Scientist: The target is a C_GCAxxG_C_C family protein from Desulfobacterales.

Target sequence: MNHTEKKAQELFTSGFFCAESVLKAVAFENGVDSAMLPAIATGFCGGMSRHAEMCGAVTGGIMGLGLIFGRNTVENTTQTCYEAVTKFLKMFKSLNGSLNCKDLIGYDLGVAEELEQFRKENPGYEKCLRFSMDAAFMVQEIIDHKNNILKQ

Starting binder: DEEEEEEEEEEEEEEERRVRILKIFARVVIDDDEESLRESDEDEDEEERRRRKEFLDGLEEIRKELDKAGNEREARRLLRKFEELVADYERSQQ

Co-folded model of the target and the binder:
């Protein structure tokens, strides 16, 4: 039903990781085209390059909201984007319990033995795929909600 | 038949997850609007107070219906109803 969720799934299963997939899906479904996408997201994948930090699905979602609600000049407010991101983070935490990669998957991907164990239990990175699809769905619902209110 | 049943179960699980996400989203946006409007404005006249109360009452009714929503169609209908309520209220403030 949500095209952005499905697009994130397609991108992830084609070989992109969490932050890349979410950002590129949001960009695609909302008409944003840039040569820098998804490259600016790569470093956020794997809990910020396997440092057990924020989940790449979450950082990808934040960047995706930035494409729509962010600012390109200091004269514009940050409030619209901050409000959208706040809603997204509340939703993601409510559903998944944390924003942190290690908390979410149970492994620190920066530790070789834990990365190997994670891969054994998740050969297709299924937990990360799920988080990426959830993030894409949530982000697009926020975008659509704002558009629906403005349209009326 | 066994393959078809697995596909139906997967589709049901995906719908249930989408319904859960939609309910979470609706609760987040309803809670935010309620928090911003529970405190009355000192300069609020009687008509403004009535509109604010009607809006807050409408939000509470949607919250109750949302708790009972069992499928994606119903959850989306309630979200659309919420969006209309917000838009109507914002127009009354202009």
């Amino acid at each position: 039903m949500n095209h952005t969720e499905k697009k994130a799934q397609e991108l992830f299963t084609s070989g992109f990781f969490c932050a890349e997939s979410v950002l590129k899906a949001v960009a695609f479904e909302n008409g944003v085209d840039s040569a820098m996408l998804p490259a600016i997201a790569t470093g956020f994948c794997g809990g910020m390059s396997r440092h057990a930090e924020m989940c790449g699905a979450v950082t990808g979602g934040i960047m995706g909201l930035g494409l729509i609600f962010g600012r390109n000049t200091v004269e514009n407010t940050t409030q619209t984007c901050y409000e959208a991101v706040t809603k997204f983070l509340k939703m993601f935490k409510s559903l998944n319990g944390s924003l942190n990669c290690k908390d979410l998957i149970g492994y620190d991907l920066g530790v070789a033995e834990e990365l190997e164990q994670f891969r054994k239990e998740n050969p297709g990175y299924e937990k990360c795929l799920r988080f990426s699809m959830d993030a894409a769905f949530m982000v697009q619902e926020i975008i659509d909600h704002k558009n629906n209110i403005l349209k009326q | 038949d066994e393959e078809e049943e697995e596909e139906e179960e997967e589709e049901e699980e995906e719908e249930e997850r989408r319904v859960r996400i939609l309910k979470i989203f609706a609760r987040v946006v309803i809670d935010d609007d309620e928090e911003s409007l529970r405190e009355s404005d000192e300069d609020e006249d009687e008509e403004e107070r009535r509109r604010r109360k009607e809006f807050l009452d409408g939000l509470e009714e949607i919250r109750k219906e949302l708790d009972k929503a069992g499928n994606e169609r119903e959850a989306r209908r309630l979200l659309r109803k919420f969006e209309e309520l917000v838009a109507d209220y914002e127009r009354s403030q202009q």

Colleague: All structures and outcomes here are computed, not measured, and may be mistaken.

Scientist: What do the binder mutations R17E and F25R do?

Colleague: The predicted effect is strongly negative. On the binder's first helix, Arg17 originally forms a salt bridge with target Asp134, while Phe25 nestles among target Met91, Glu141, Ile142 and His145. The mutant cannot be placed reliably, but reversing one charge and putting another in a partly nonpolar patch could both hurt.

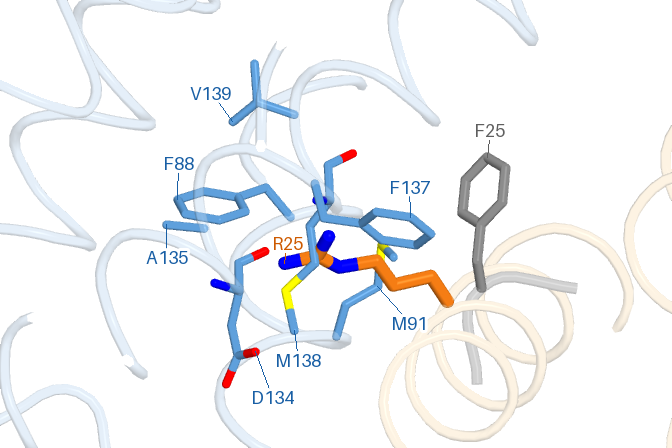
F25R overlaid on the earlier pose near target Met91 and Met138, with the old side chain gray, the new orange and target residues blue. In every panel, a dashed line is a polar contact in that particular model; the discussion ignores those that don't recur across predictions.

Scientist: How about I21K with L22H?

Colleague: The modelled interface deteriorates. Binder Ile21 lies against target Leu95, Asp134, Phe137 and Met138. Lysine pairs with target Glu5 and Asp134 but leaves Met138, while binder His22 keeps target Phe137 and loses Glu141. Salt bridges seem a poor exchange for hydrophobic packing here.

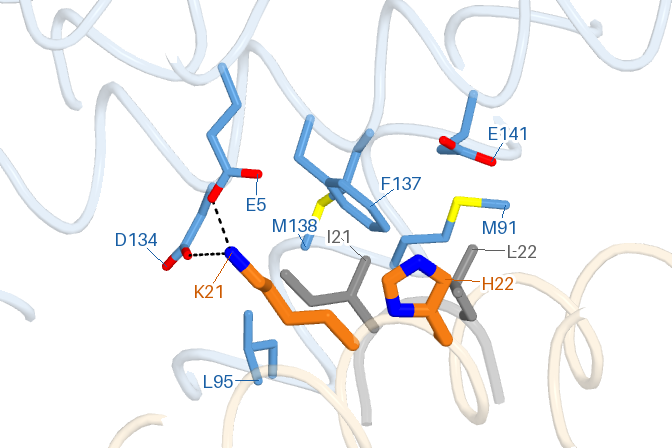
I21K and L22H with target Glu5, Asp134, Phe137 and Met138.

Scientist: And R20A with F25H?

Colleague: That is computed to be unfavorable. Binder Ala20 scarcely reaches target Leu95, where arginine rested, and the smaller, more polar His25 loses target Ile142. Either loss could matter.

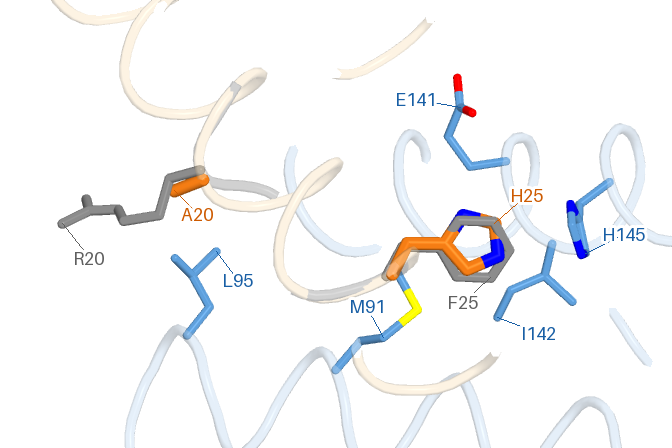
R20A and F25H with target Met91, Leu95 and Ile142.

Scientist: What about E84M and V86I, on the third helix?

Colleague: They are predicted to be tolerated, without gain, so the starting design remains the incumbent. Binder position 84 only grazes target Gln152 either way, and Ile86 meets target Ile149 just as valine does.

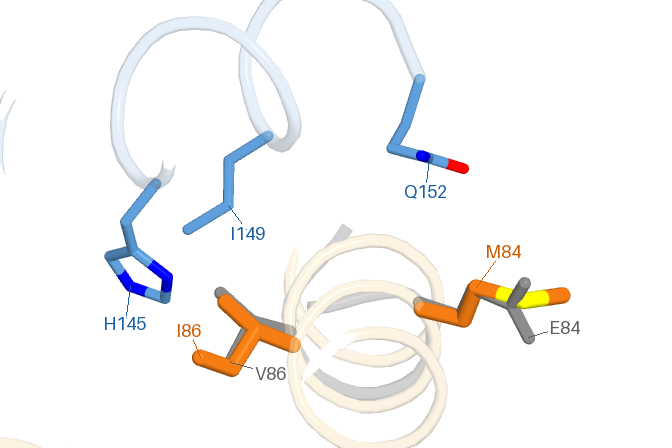
E84M and V86I with target Ile149 and Gln152.

Scientist: What happens with D33E and A87I?

Colleague: The modelled interface improves, and both mutations enter the incumbent. On the third helix, Ile87 keeps alanine's contact with target Gln152 and adds Ile149, although binder Arg91 loses a hydrogen bond to the target backbone. Binder position 33 makes no lasting contact either way, so the added hydrophobic reach is the likelier, unproven, cause.

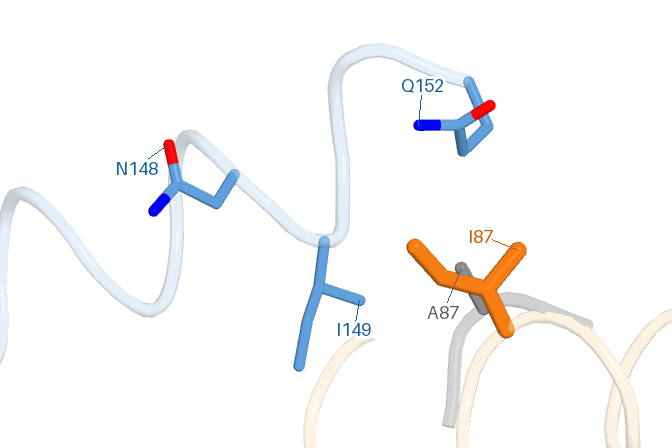
A87I with target Asn148, Ile149 and Gln152.

Scientist: On that background, what do I21Y and F25P do?

Colleague: They are predicted to be severely damaging. No dependable pose emerges, so contacts cannot explain it. Proline may disrupt the first helix, and tyrosine may crowd isoleucine's site.

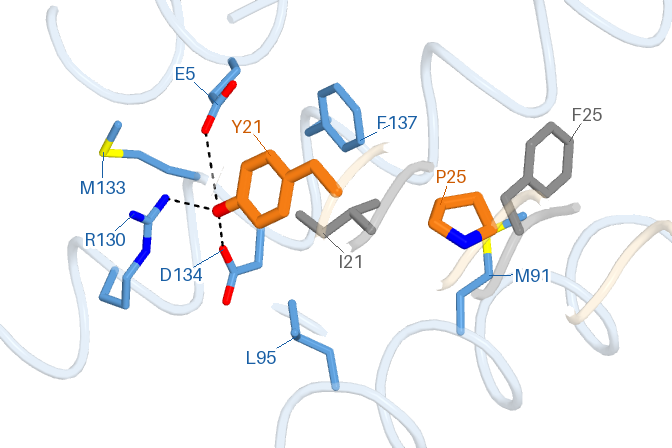
I21Y and F25P with target Met91, Leu95 and Phe137.

Scientist: How does the mutant with R18H and F25W fare?

Colleague: The predicted effect is neutral, and the incumbent stays. Binder His18 keeps target Phe137, leaves Met1 and hydrogen-bonds to Glu5. Binder Trp25 retains target Met91, Ile142 and His145, trading Glu141 for Lys87, so this site apparently accommodates a larger ring.

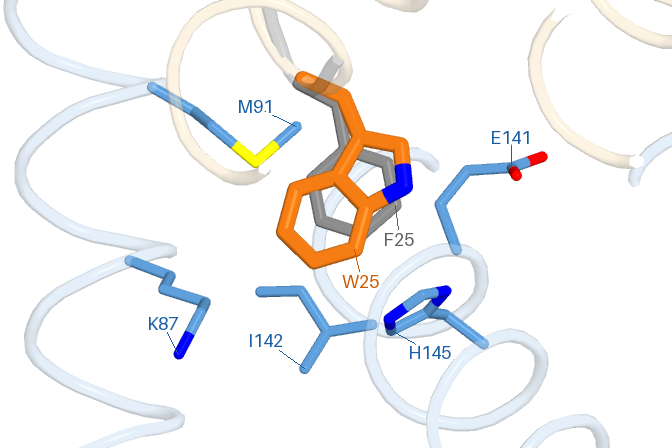
F25W with target Lys87, Met91, Ile142 and His145.

Scientist: And R18Y with R76N?

Colleague: The modelled interface deteriorates sharply. Binder Tyr18 preserves contact with target Met1 and Phe137 and adds a hydrogen bond to Glu5. On the third helix, Asn76 forfeits arginine's salt bridge to target Glu141. That loss is a plausible cause, though tyrosine may contribute.

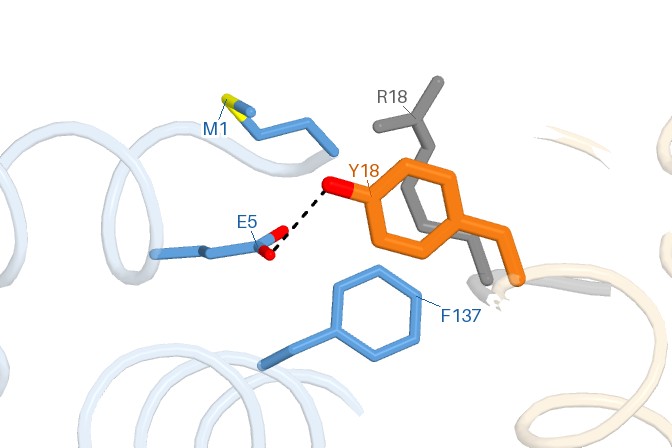
R18Y with target Met1, Glu5 and Phe137.

Scientist: What about two tryptophans, I21W and E90W?

Colleague: The pair is computed to be highly unfavorable. Binder Trp21 keeps isoleucine's partners and adds target Asp134, but binder Arg18 loses target Phe137. Binder Glu90 only brushes target Ile149, and Trp90 finds no steady partner. These modest changes hardly explain the drop; crowding at position 21 is one possibility.

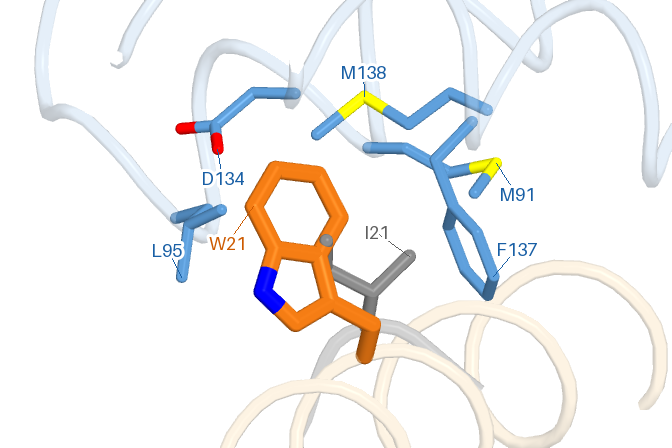
I21W with target Leu95, Asp134, Phe137 and Met138.

Scientist: What follows from F25G and I87S?

Colleague: The predicted effect is negative. Binder Gly25 gives up nearly all the ring's contacts, and Ser87 lets go of target Ile149 and Gln152. Binder Asp32 also loses its salt bridge to target Lys87. Stripping nonpolar surface from both helices probably loosens the fit.

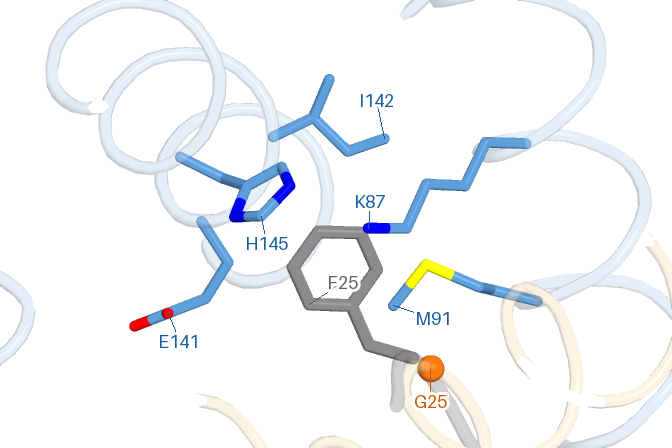
F25G with target Lys87, Met91, Ile142 and His145.

Scientist: And R17Y with F25V?

Colleague: This mutant is predicted to be damaging. Binder Tyr17 replaces the salt bridge to target Asp134 with a hydrogen bond and loses the bond to Asn96. Binder Val25 reaches target Met91 and Glu141 but seems too short for Ile142 and His145.

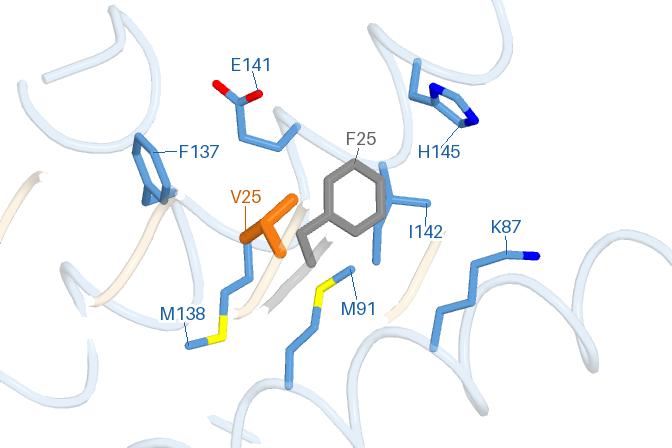
F25V with target Met91, Glu141, Ile142 and His145.

Scientist: How do I21F and D32I compare?

Colleague: The modelled interface deteriorates greatly. Binder Phe21 gains target Asp134 but loses Met138, again suggesting that rings fit poorly here. Further along the helix, Ile32 touches target Lys87 but cannot reproduce aspartate's salt bridges to Lys87 and Lys90.

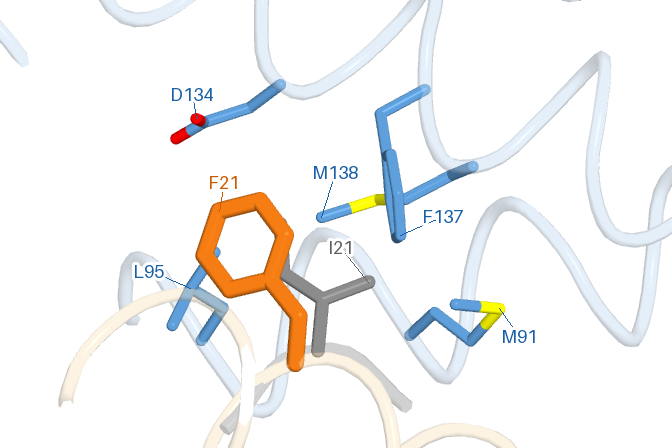
I21F with target Leu95, Asp134, Phe137 and Met138.

Scientist: What about I24W with F25L?

Colleague: They are computed to be unfavorable. Binder Trp24 keeps target Met91 and Ser94 but swaps Leu95 for Lys90, which loses its salt bridge to binder Asp32. Leu25, like valine, misses target Ile142 and His145, so hydrophobicity alone may not suffice.

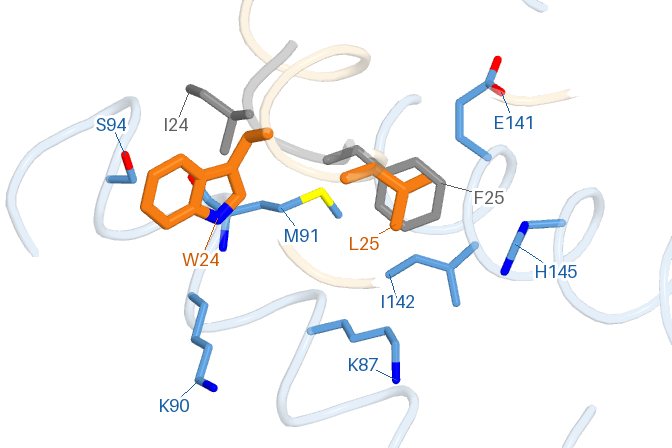
I24W and F25L with target Lys90, Met91, Ser94 and Ile142.

Scientist: And D32N with V86I?

Colleague: They are predicted to be tolerated, but neither is kept. Binder Ile86 still meets target Ile149. Binder Asn32 rests against target Lys87 without either salt bridge, suggesting that those charge pairs are dispensable.

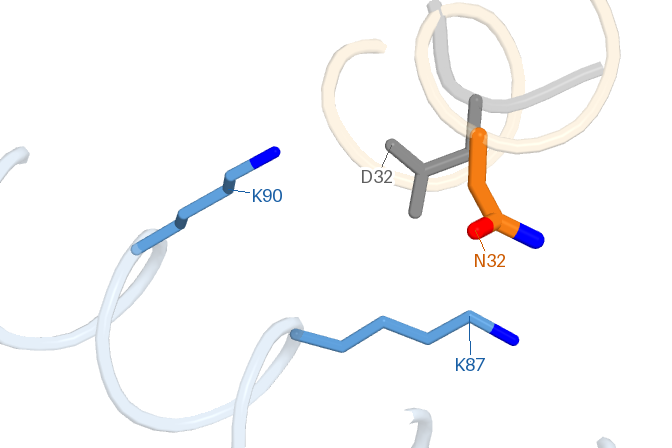
D32N with target Lys87 and Lys90.

Scientist: What do E14R and F25M do?

Colleague: This mutant is predicted to be advantageous and becomes the incumbent. On the first helix, Glu14 pairs with target Arg130 but sits near the like-charged Glu5. Arg14 instead bridges to target Glu5 and Asp134 and leans against Met133. The binder's flexible Met25 keeps all of phenylalanine's partners, and Arg18 gains a salt bridge to target Glu5. Better charge matching plausibly helps, though neither mutation is tested alone.

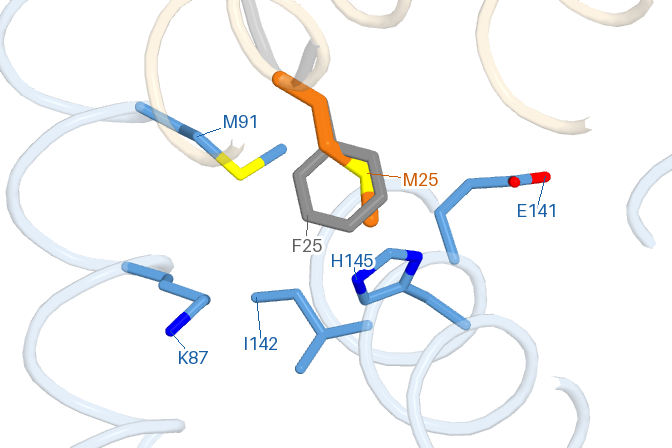
F25M with target Met91, Glu141, Ile142 and His145.

Scientist: How about E5G and Q93M, near the binder's ends?

Colleague: The modelled interface is essentially unchanged, and the incumbent stands. Neither position engages the target consistently, before or after.

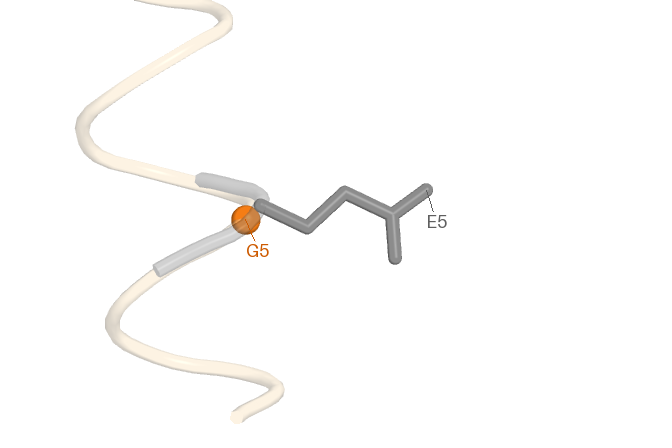
Binder E5G, with no target residue near enough to draw.

Scientist: And V28I with L79K?

Colleague: The predicted effect is negative. Binder Ile28 keeps target Lys90 but trades Lys87 for Met91, and binder Val29 loses target His145. On the third helix, Lys79 forms a salt bridge with target Glu141, which leucine only skims. The contacts leave the cause unclear.

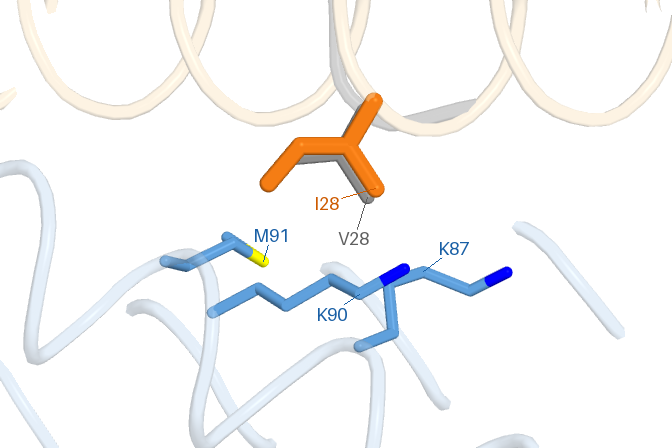
V28I with target Lys87, Lys90 and Met91.

Scientist: Which design is best overall?

Colleague: The one carrying E14R, F25M, D33E and A87I, whose modelled interface improves greatly on the start.

Final binder: DEEEEEEEEEEEEREERRVRILKIMARVVIDDEEESLRESDEDEDEEERRRRKEFLDGLEEIRKELDKAGNEREARRLLRKFEELVIDYERSQQ

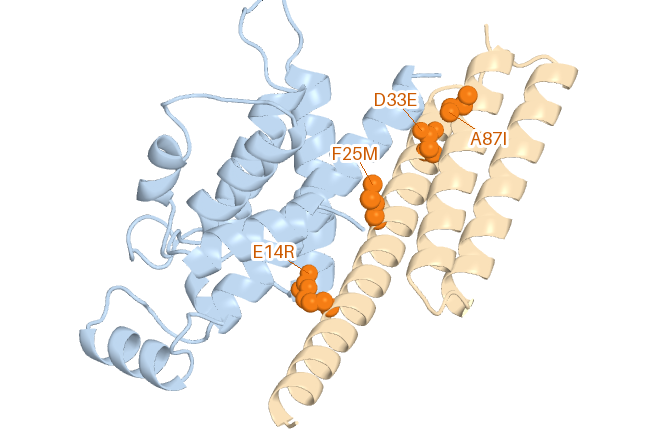
The final complex, with the target pale blue, the binder pale orange and the mutated side chains as orange spheres.

Scientist: What does this target want from a binder?

Colleague: The predictions favor a hydrophobic helix face flanked by matching charges, though paired mutations make individual roles uncertain. Binder position 21 suits a compact aliphatic residue such as isoleucine, against target Leu95, Phe137 and Met138. Position 25 suits methionine or a large nonpolar ring, spanning target Met91, Ile142 and His145. Isoleucine at binder position 87 extends the packing to target Ile149.

Around this core, they favor binder arginines at 14 and 17 for the target's acidic Glu5 and Asp134 patch, and at 76 for target Glu141, while the charge at binder position 32 appears optional. They argue against lysine or aromatics at 21, against short, polar or helix-breaking residues at 25, and against giving up the salt bridges of binder Arg17 and Arg76.